Designing a nanobody against an IrrE N-terminal-like protein

The starting design is a 112-residue nanobody, modelled against an IrrE N-terminal-like domain-containing protein from Erysipelotrichaceae.

Target sequence: MGFEDFCRQNNICVTRCCLPKTTKGLCYLLEDTYYVLLNWNYSIEVNKQSLKHELIHILKNHFNTDISSEDDCEKEVDMIMPYADQYLQDYGINME

Starting nanobody: EVQLVESGGGLVQAGGSLRLSCVASGILDSRRLMAWYRQPPGNERDWVATIFIEFIFSADSVKGRFTVSRDNAKNTLYLQMNSLEPEDTATYYCWDNNRRIWGQGTLVTVSS

Predicted starting complex, target first:
């Protein structure tokens, strides 16, 4: 499954825009749509890493649970990030 | 076709204030990611601020001095500029991130 098809099926909208220079990317859940904002001021390579980071939050359901703390969610993503490409590929996501 | 029209620019002394408006000919709602940019004379266009839903992001150079807001009923985006400095002299542009369109710009000149 291609990246665009995955985003469409899962209500994920990805866009690039300018954000504060300390912010590489953000994700918000609004009315069952995930909005991933990537900072235009960072390279494509950094944007791809930021996108992978946010997709892992989405796949781990970090926006719909009251149980996990923000710190716990970030630790979980950090543990997965070294293997992010394989992790996403197992969900049928090709980030080429 | 949607158009963006900026207004409110002019000449102001340092320390002064101006309010810029950007009127959209199409619907402007909270999910529309909008931004202000500026182009100082002889320089590249610089990001000023972004508004998305209730979230506002600003460049460090204007934080605390500039405030972005919108009035969806009037399809209008605002930039309130306070404590203006000569370095704020630029043509200010409204940007619709979803449609990838610019306004025509409004000139702000801050004299020392």
């Amino acid at each position: 499954m291609g990246f665009e098809d995955f985003c469409r099926q899962n209500n994920i909208c990805v866009t690039r825009c300018c954000l504060p220079k300390t912010t590489k990317g953000l994700c918000y859940l609004l009315e069952d749509t995930y909005y991933v904002l990537l900072n235009w001021n960072y390279s494509i390579e950094v944007n791809k890493q930021s996108l992978k980071h946010e997709l892992i939050h989405i796949l781990k359901n970090h926006f719909n649970t009251d149980i996990s703390s923000e710190d716990d969610c970030e630790k979980e993503v950090d543990m997965i990030m070294p293997y992010a490409d394989q992790y996403l590929q197992d969900y049928g996501i090709n980030m080429e | 076709e949607v158009q963006l029209v900026e207004s409110g620019g002019g000449l102001v002394q340092a320390g002064g204030s101006l309010r810029l408006s950007c009127v959209a000919s199409g619907i402007l709602d909270s999910r529309r990611l909008m931004a202000w940019y500026r182009q100082p004379p002889g320089n590249e266009r610089d990001w000023v601020a972004t508004i998305f839903i209730e979230f506002i992001f600003s460049a460090d150079s204007v934080k605390g001095r500039f405030t972005v807001s919108r009035d969806n009923a009037k399809n209008t985006l605002y930039l309130q500029m306070n404590s203006l400095e000569p370095e704020d002299t630029a043509t200010y542009y409204c940007w619709d991130n979803n449609r990838r369109i610019w306004g025509q710009g409004t000139l702000v000149t801050v004299s020392s």

Numbering is sequential along each chain, not by an antibody scheme. The binder's CDR2 loop lays Phe52, Ile53, Phe55 and Phe57 on a largely hydrophobic target surface, while framework residues Tyr37 and Trp47 meet the target loop around Cys18. CDR1 and CDR3 add further contacts. Plausible as they may be, all structures and binding effects here are computed, not measured.

1. Do the substitutions L33I, F55Y and F57L together strengthen predicted binding?

Result: No, it is predicted to get weaker. Originally, the binder's Leu33 rests against the target's Cys17 and Leu37, Phe55 against its Tyr28, and Phe57 against its Leu19, Pro20 and Leu26. The variant has no reliable pose, and no single substitution can be blamed.

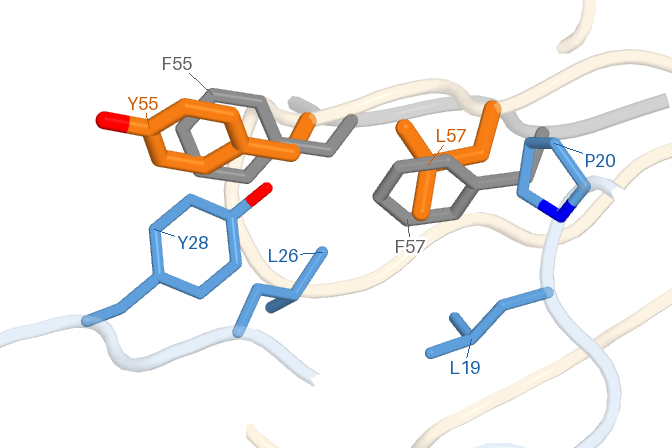
F57L and F55Y near the target's Leu19, Pro20, Leu26 and Tyr28, with old side chains gray, new ones orange and target residues blue. Throughout, dashed lines are the polar contacts of just the one model drawn; the description keeps to bonds found in a majority of the models.

2. I need a binder at least as good as the best design so far. Does I53T clear that bar?

Result: No, its predicted binding falls short. The binder's Ile53 lies against the target's Leu30, and the threonine variant cannot be placed with confidence. A hydroxyl may be unwelcome beside this nonpolar partner.

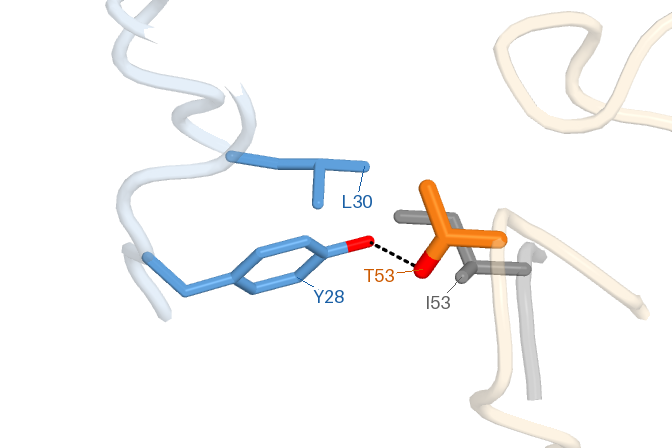
I53T with the target's Tyr28 and Leu30.

3. May I ask whether L33W reduces the binder's hold on the target?

Result: Yes, the predicted hold is greatly reduced. Leucine fits against the target's Cys17 and Leu37, whereas tryptophan leaves the pose uncertain. Its double ring is probably too bulky for this CDR1 site.

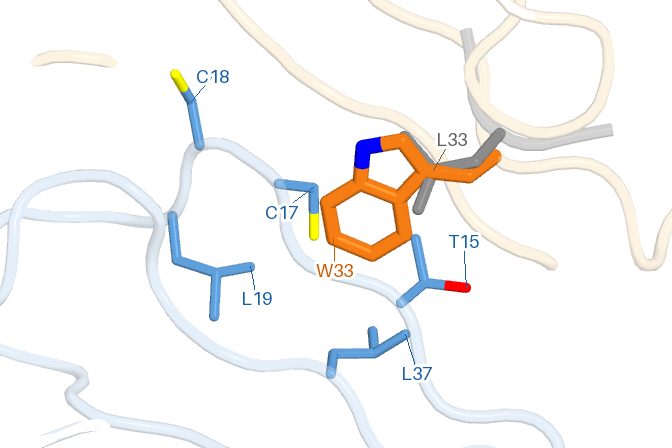
L33W amid the target's Thr15, Cys17, Cys18, Leu19 and Leu37.

4. Is I53L bad news for binding?

Result: Yes, predicted binding suffers. Leucine is as large and about as hydrophobic as the isoleucine touching the target's Leu30, yet no dependable pose emerges. Shape seems to matter here as well as greasiness.

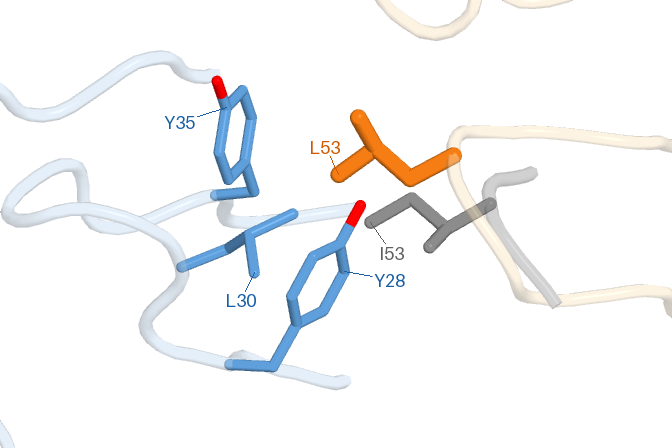
I53L near the target's Tyr28, Leu30 and Tyr35.

5. How would you characterise the outcome of N97K?

Result: Impaired binding, as modelled. The binder's Asn97, in CDR3, hydrogen-bonds to the backbone of the target's Arg16. With lysine the pose is unresolved; a long, positive side chain is probably a poor replacement for a short amide beside an arginine.

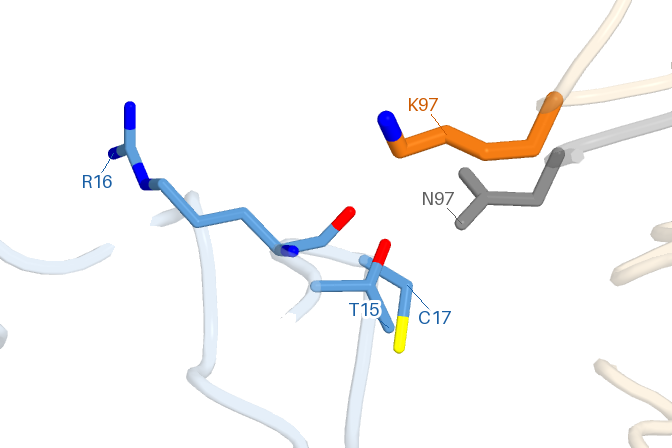
N97K beside the target's Thr15, Arg16 and Cys17.

6. Would one expect R31Y to bind less well than the best design so far?

Result: Yes, weaker binding is predicted. The binder's Arg31, in CDR1, forms a salt bridge with the target's Glu31. Tyrosine cannot supply that charge, which may contribute, though the variant's pose is too uncertain to tell.

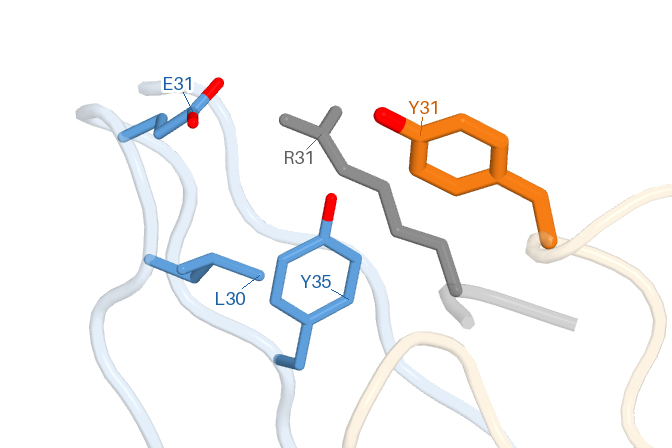
R31Y with the target's Leu30, Glu31 and Tyr35.

7. Does F57K strengthen predicted binding?

Result: No, it is predicted to get far weaker. The binder's Phe57 covers the target's Leu19, Pro20 and Leu26, while the lysine variant finds no convincing pose. Trading a flat ring for a charge on this hydrophobic patch is likely costly.

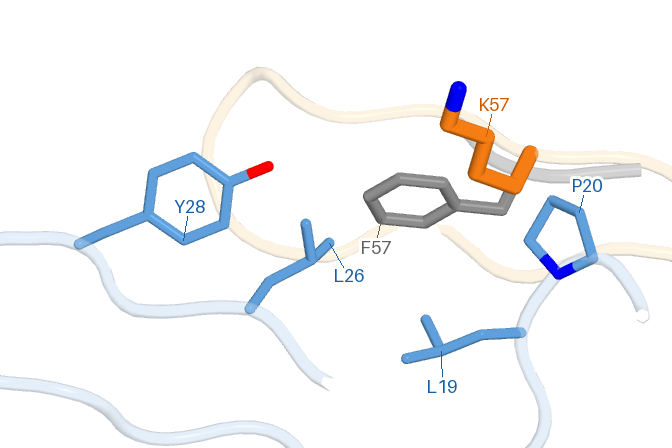
F57K, laid onto the earlier design's pose, with the target's Leu19, Pro20, Leu26 and Tyr28.

8. Does T50L at least match the best design so far?

Result: No, it is predicted to fall short. The binder's Thr50, in CDR2, hydrogen-bonds to the backbone of the target's Cys18. Leucine is larger and has no hydroxyl, and either difference might explain why its variant lacks a trustworthy pose.

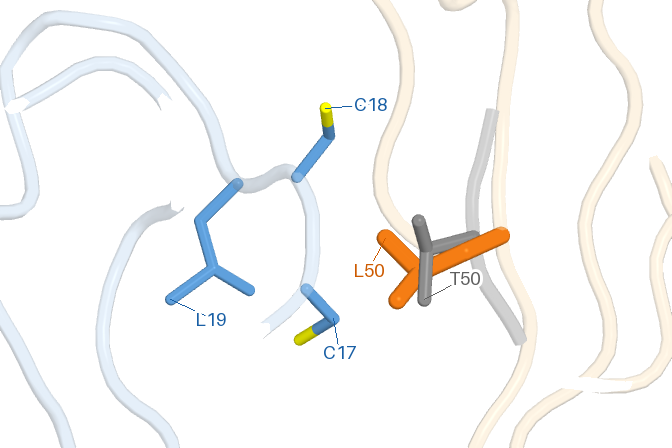
T50L, laid onto the earlier design's pose, beside the target's Cys17, Cys18 and Leu19.

9. Does S30R loosen the binder's hold?

Result: No, the predicted hold becomes firmer. The binder's Ser30, in CDR1, makes no lasting contact, but arginine reaches the target's Glu31 and forms a salt bridge. Its length and positive charge appear to suit this acidic loop residue. S30R is carried forward.

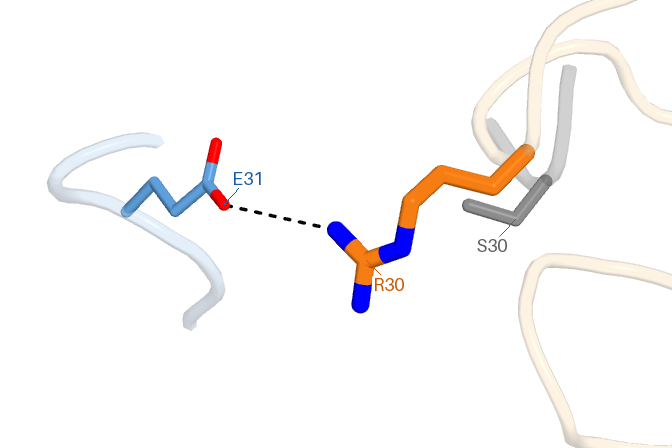
S30R with the target's Glu31.

10. Frankly, is F57W bad news for binding?

Result: No, good news: predicted binding rises. Tryptophan keeps phenylalanine's contacts with the target's Leu19, Pro20 and Leu26, and exchanges Tyr28 for Leu37. The broader ring probably covers this patch better. The binder's Ile53 now meets the target's Tyr28, and Arg30 and Arg31 lean on the target's Leu30, although Arg30 loses its salt bridge. F57W is kept alongside S30R.

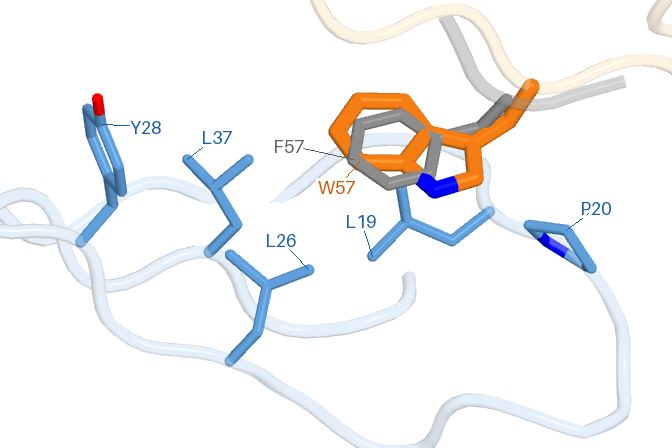
F57W among the target's Leu19, Pro20, Leu26, Tyr28 and Leu37.

11. What is the binding outcome of R31L?

Result: Impaired binding is predicted. Arginine lies against the target's Leu30 and pairs with its Glu31; leucine only grazes its Tyr35. The binder's Trp57 gains the target's Tyr28, but Ile53 loses it, and Arg30 leaves the target's Leu30. Position 31 seems to need polar bonding.

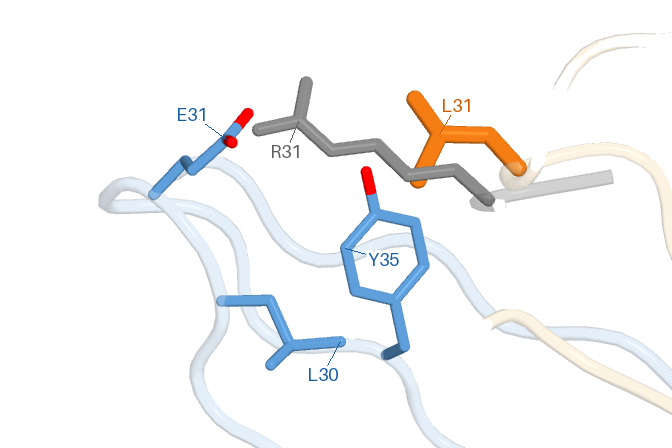
R31L near the target's Leu30, Glu31 and Tyr35.

12. Would one expect F55A to bind less well than the best design so far?

Result: Yes, weaker binding is predicted. The binder's Phe55 rests on the target's Tyr28, which alanine appears too short to reach. The binder's Phe52 picks up that tyrosine and Arg30 regains its salt bridge, but these evidently do not compensate.

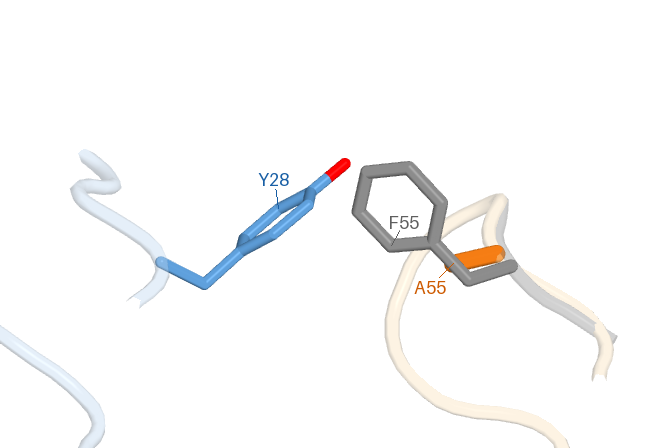
F55A with the target's Tyr28.

13. Does R31M strengthen predicted binding?

Result: No, as modelled it becomes much weaker. Methionine loses arginine's salt bridge and merely brushes the target's Leu30, Glu31 and Tyr35. The binder's Arg30, Phe52 and Ile53 also lose contact with the target's Leu30, Leu37 and Tyr28, respectively. Length without polar bonding seems insufficient.

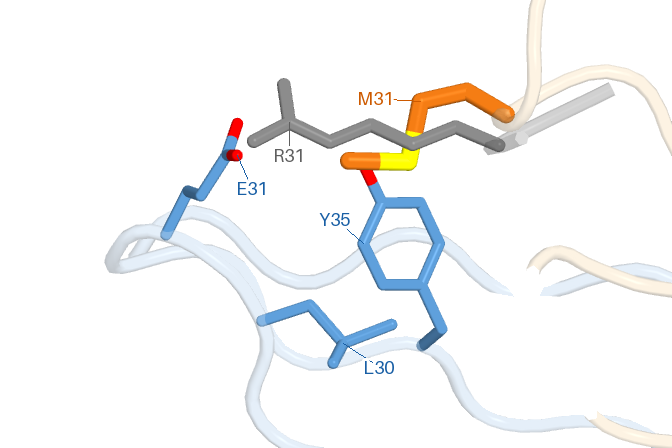
R31M beside the target's Leu30, Glu31 and Tyr35.

14. Does L33K clear the bar set by the best design so far?

Result: No, its predicted binding falls far short. Leucine's contacts with the target's Cys17 and Leu37 give way to an uncertain pose. This nonpolar site probably tolerates charge as poorly as it does bulk.

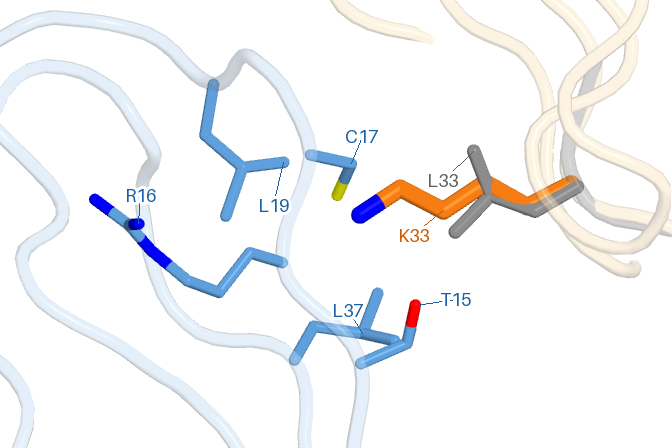
L33K, laid onto the earlier design's pose, amid the target's Thr15, Arg16, Cys17, Leu19 and Leu37.

15. Do R31H, I53A and F55L together reduce the binder's hold?

Result: No, the predicted hold becomes firmer. His31 keeps arginine's contact with the target's Leu30 and replaces the salt bridge with hydrogen bonds to its Glu31 and Tyr35, also nestling against that tyrosine. Though smaller than before, the binder's Ala53 still touches the target's Tyr28 and Leu30, and Leu55 still touches Tyr28.

Nearby, the binder's Arg30 recovers its salt bridge, Glu54 hydrogen-bonds to the target's Tyr28, and Phe52 shifts from the target's Leu37 to Tyr28. Smaller side chains may let CDR2 settle closer, but no substitution can be credited alone. All three are carried forward.

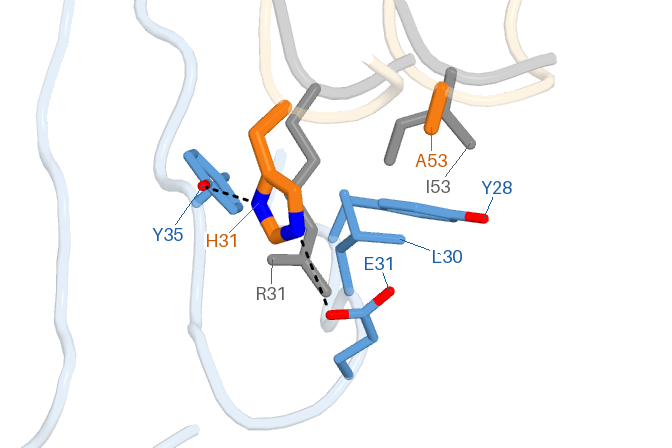
R31H and I53A with the target's Tyr28, Leu30, Glu31 and Tyr35.

16. Is R100G bad news for binding?

Result: No, it is neutral news: predicted binding stays about the same. Neither arginine nor glycine at this CDR3 position makes steady contact with the target, which probably explains the indifference. The binder keeps Arg100.

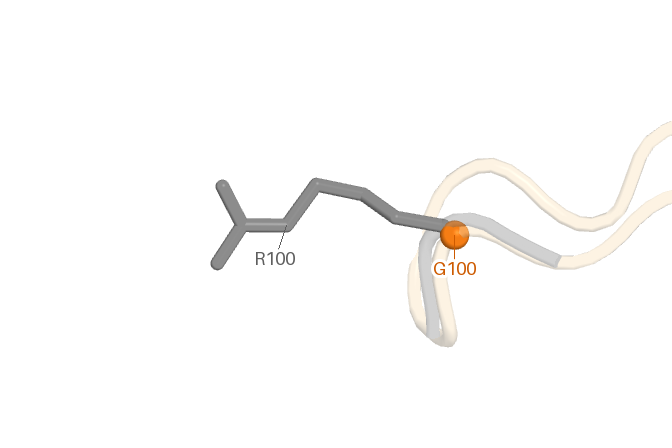
R100G, with no target residue close enough to be drawn.

17. How would you characterise the outcome of A53G?

Result: Impaired binding, by prediction. Alanine's methyl group sits against the target's Tyr28 and Leu30, which glycine hardly reaches. The binder's Glu54 switches to a backbone hydrogen bond with that tyrosine, and Asn97 loses a hydrogen bond to the target's Thr15. His31 and Phe52 gain packing on the target's Glu31 and Leu37, respectively, but the missing methyl, or a floppier loop, seems to matter more.

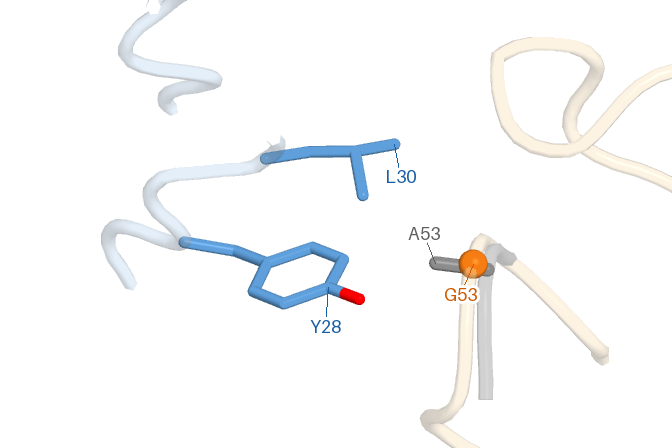
A53G near the target's Tyr28 and Leu30.

18. Would one expect W57M to bind less well than the best design so far?

Result: Yes, weaker binding is expected. Methionine retains the target's Leu19 and Pro20 but gives up its Leu26 and Leu37. Although the binder's Leu55 picks up the target's Leu26, a slender chain apparently cannot replace a broad ring.

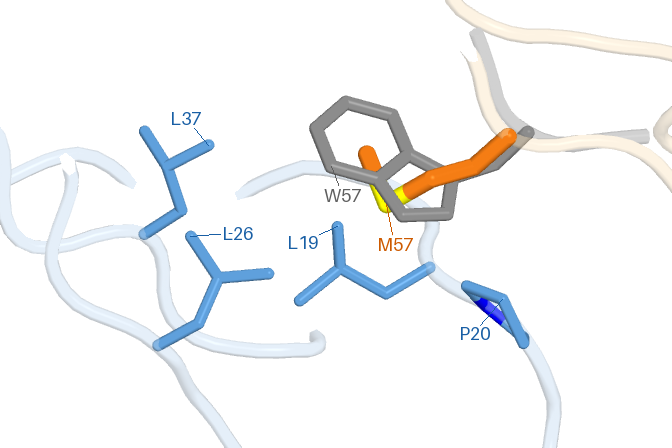
W57M with the target's Leu19, Pro20, Leu26 and Leu37.

19. Does T50S strengthen predicted binding?

Result: No, it is predicted to get weaker. Serine retains a hydroxyl, yet loses threonine's hydrogen bond to the backbone of the target's Cys18 and scarcely touches that residue. Threonine's methyl group may hold the hydroxyl in position.

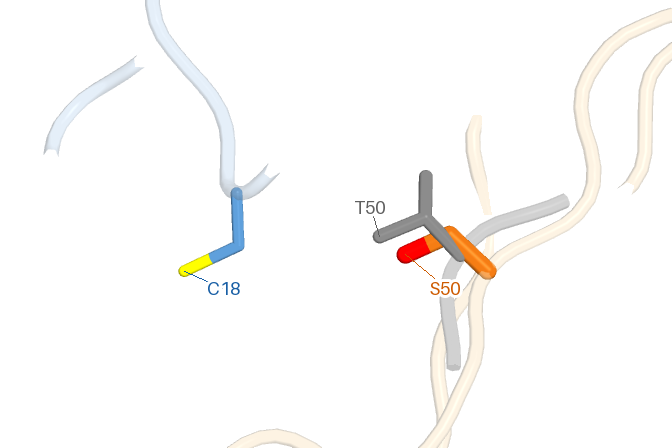
T50S beside the target's Cys18.

The best design overall comes from trial 15 and carries S30R, R31H, I53A, F55L and F57W. Its predicted binding is far better than the starting design's, and its modelled interface is moderately confident.

Final nanobody: EVQLVESGGGLVQAGGSLRLSCVASGILDRHRLMAWYRQPPGNERDWVATIFAELIWSADSVKGRFTVSRDNAKNTLYLQMNSLEPEDTATYYCWDNNRRIWGQGTLVTVSS

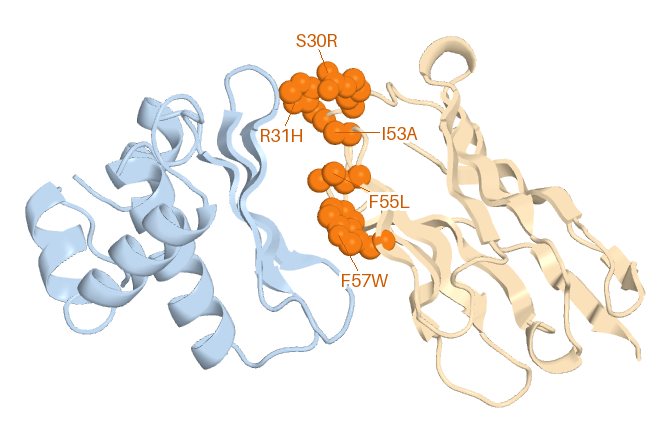
The whole final complex, with the target pale blue, the binder pale orange and side chains that differ from the start as orange spheres.

What does this target want from a binder?

The predictions favor a fitted hydrophobic center with polar bonds around it. Binder position 57 does best with a broad aromatic, tryptophan, over the target's Leu19, Pro20, Leu26 and Leu37, and position 33 with leucine against its Cys17 and Leu37. By the target's Tyr28 and Leu30, the favored pairing is a small alanine at 53 and leucine at 55, tested only together with His31. The binder's Tyr37, Trp47, Phe52 and Glu54 also make contacts but are never varied.

Toward the target's Glu31, the predictions favor arginine at binder position 30 and histidine or arginine at 31. They also favor keeping Thr50 and Asn97, which hydrogen-bond to the target's backbone.

The binder substitutions to avoid, as modelled, are lysine at 33, 57 or 97; tryptophan at 33; methionine at 57; leucine, methionine or tyrosine at 31; leucine or serine at 50; threonine, leucine or glycine at 53; and alanine at 55.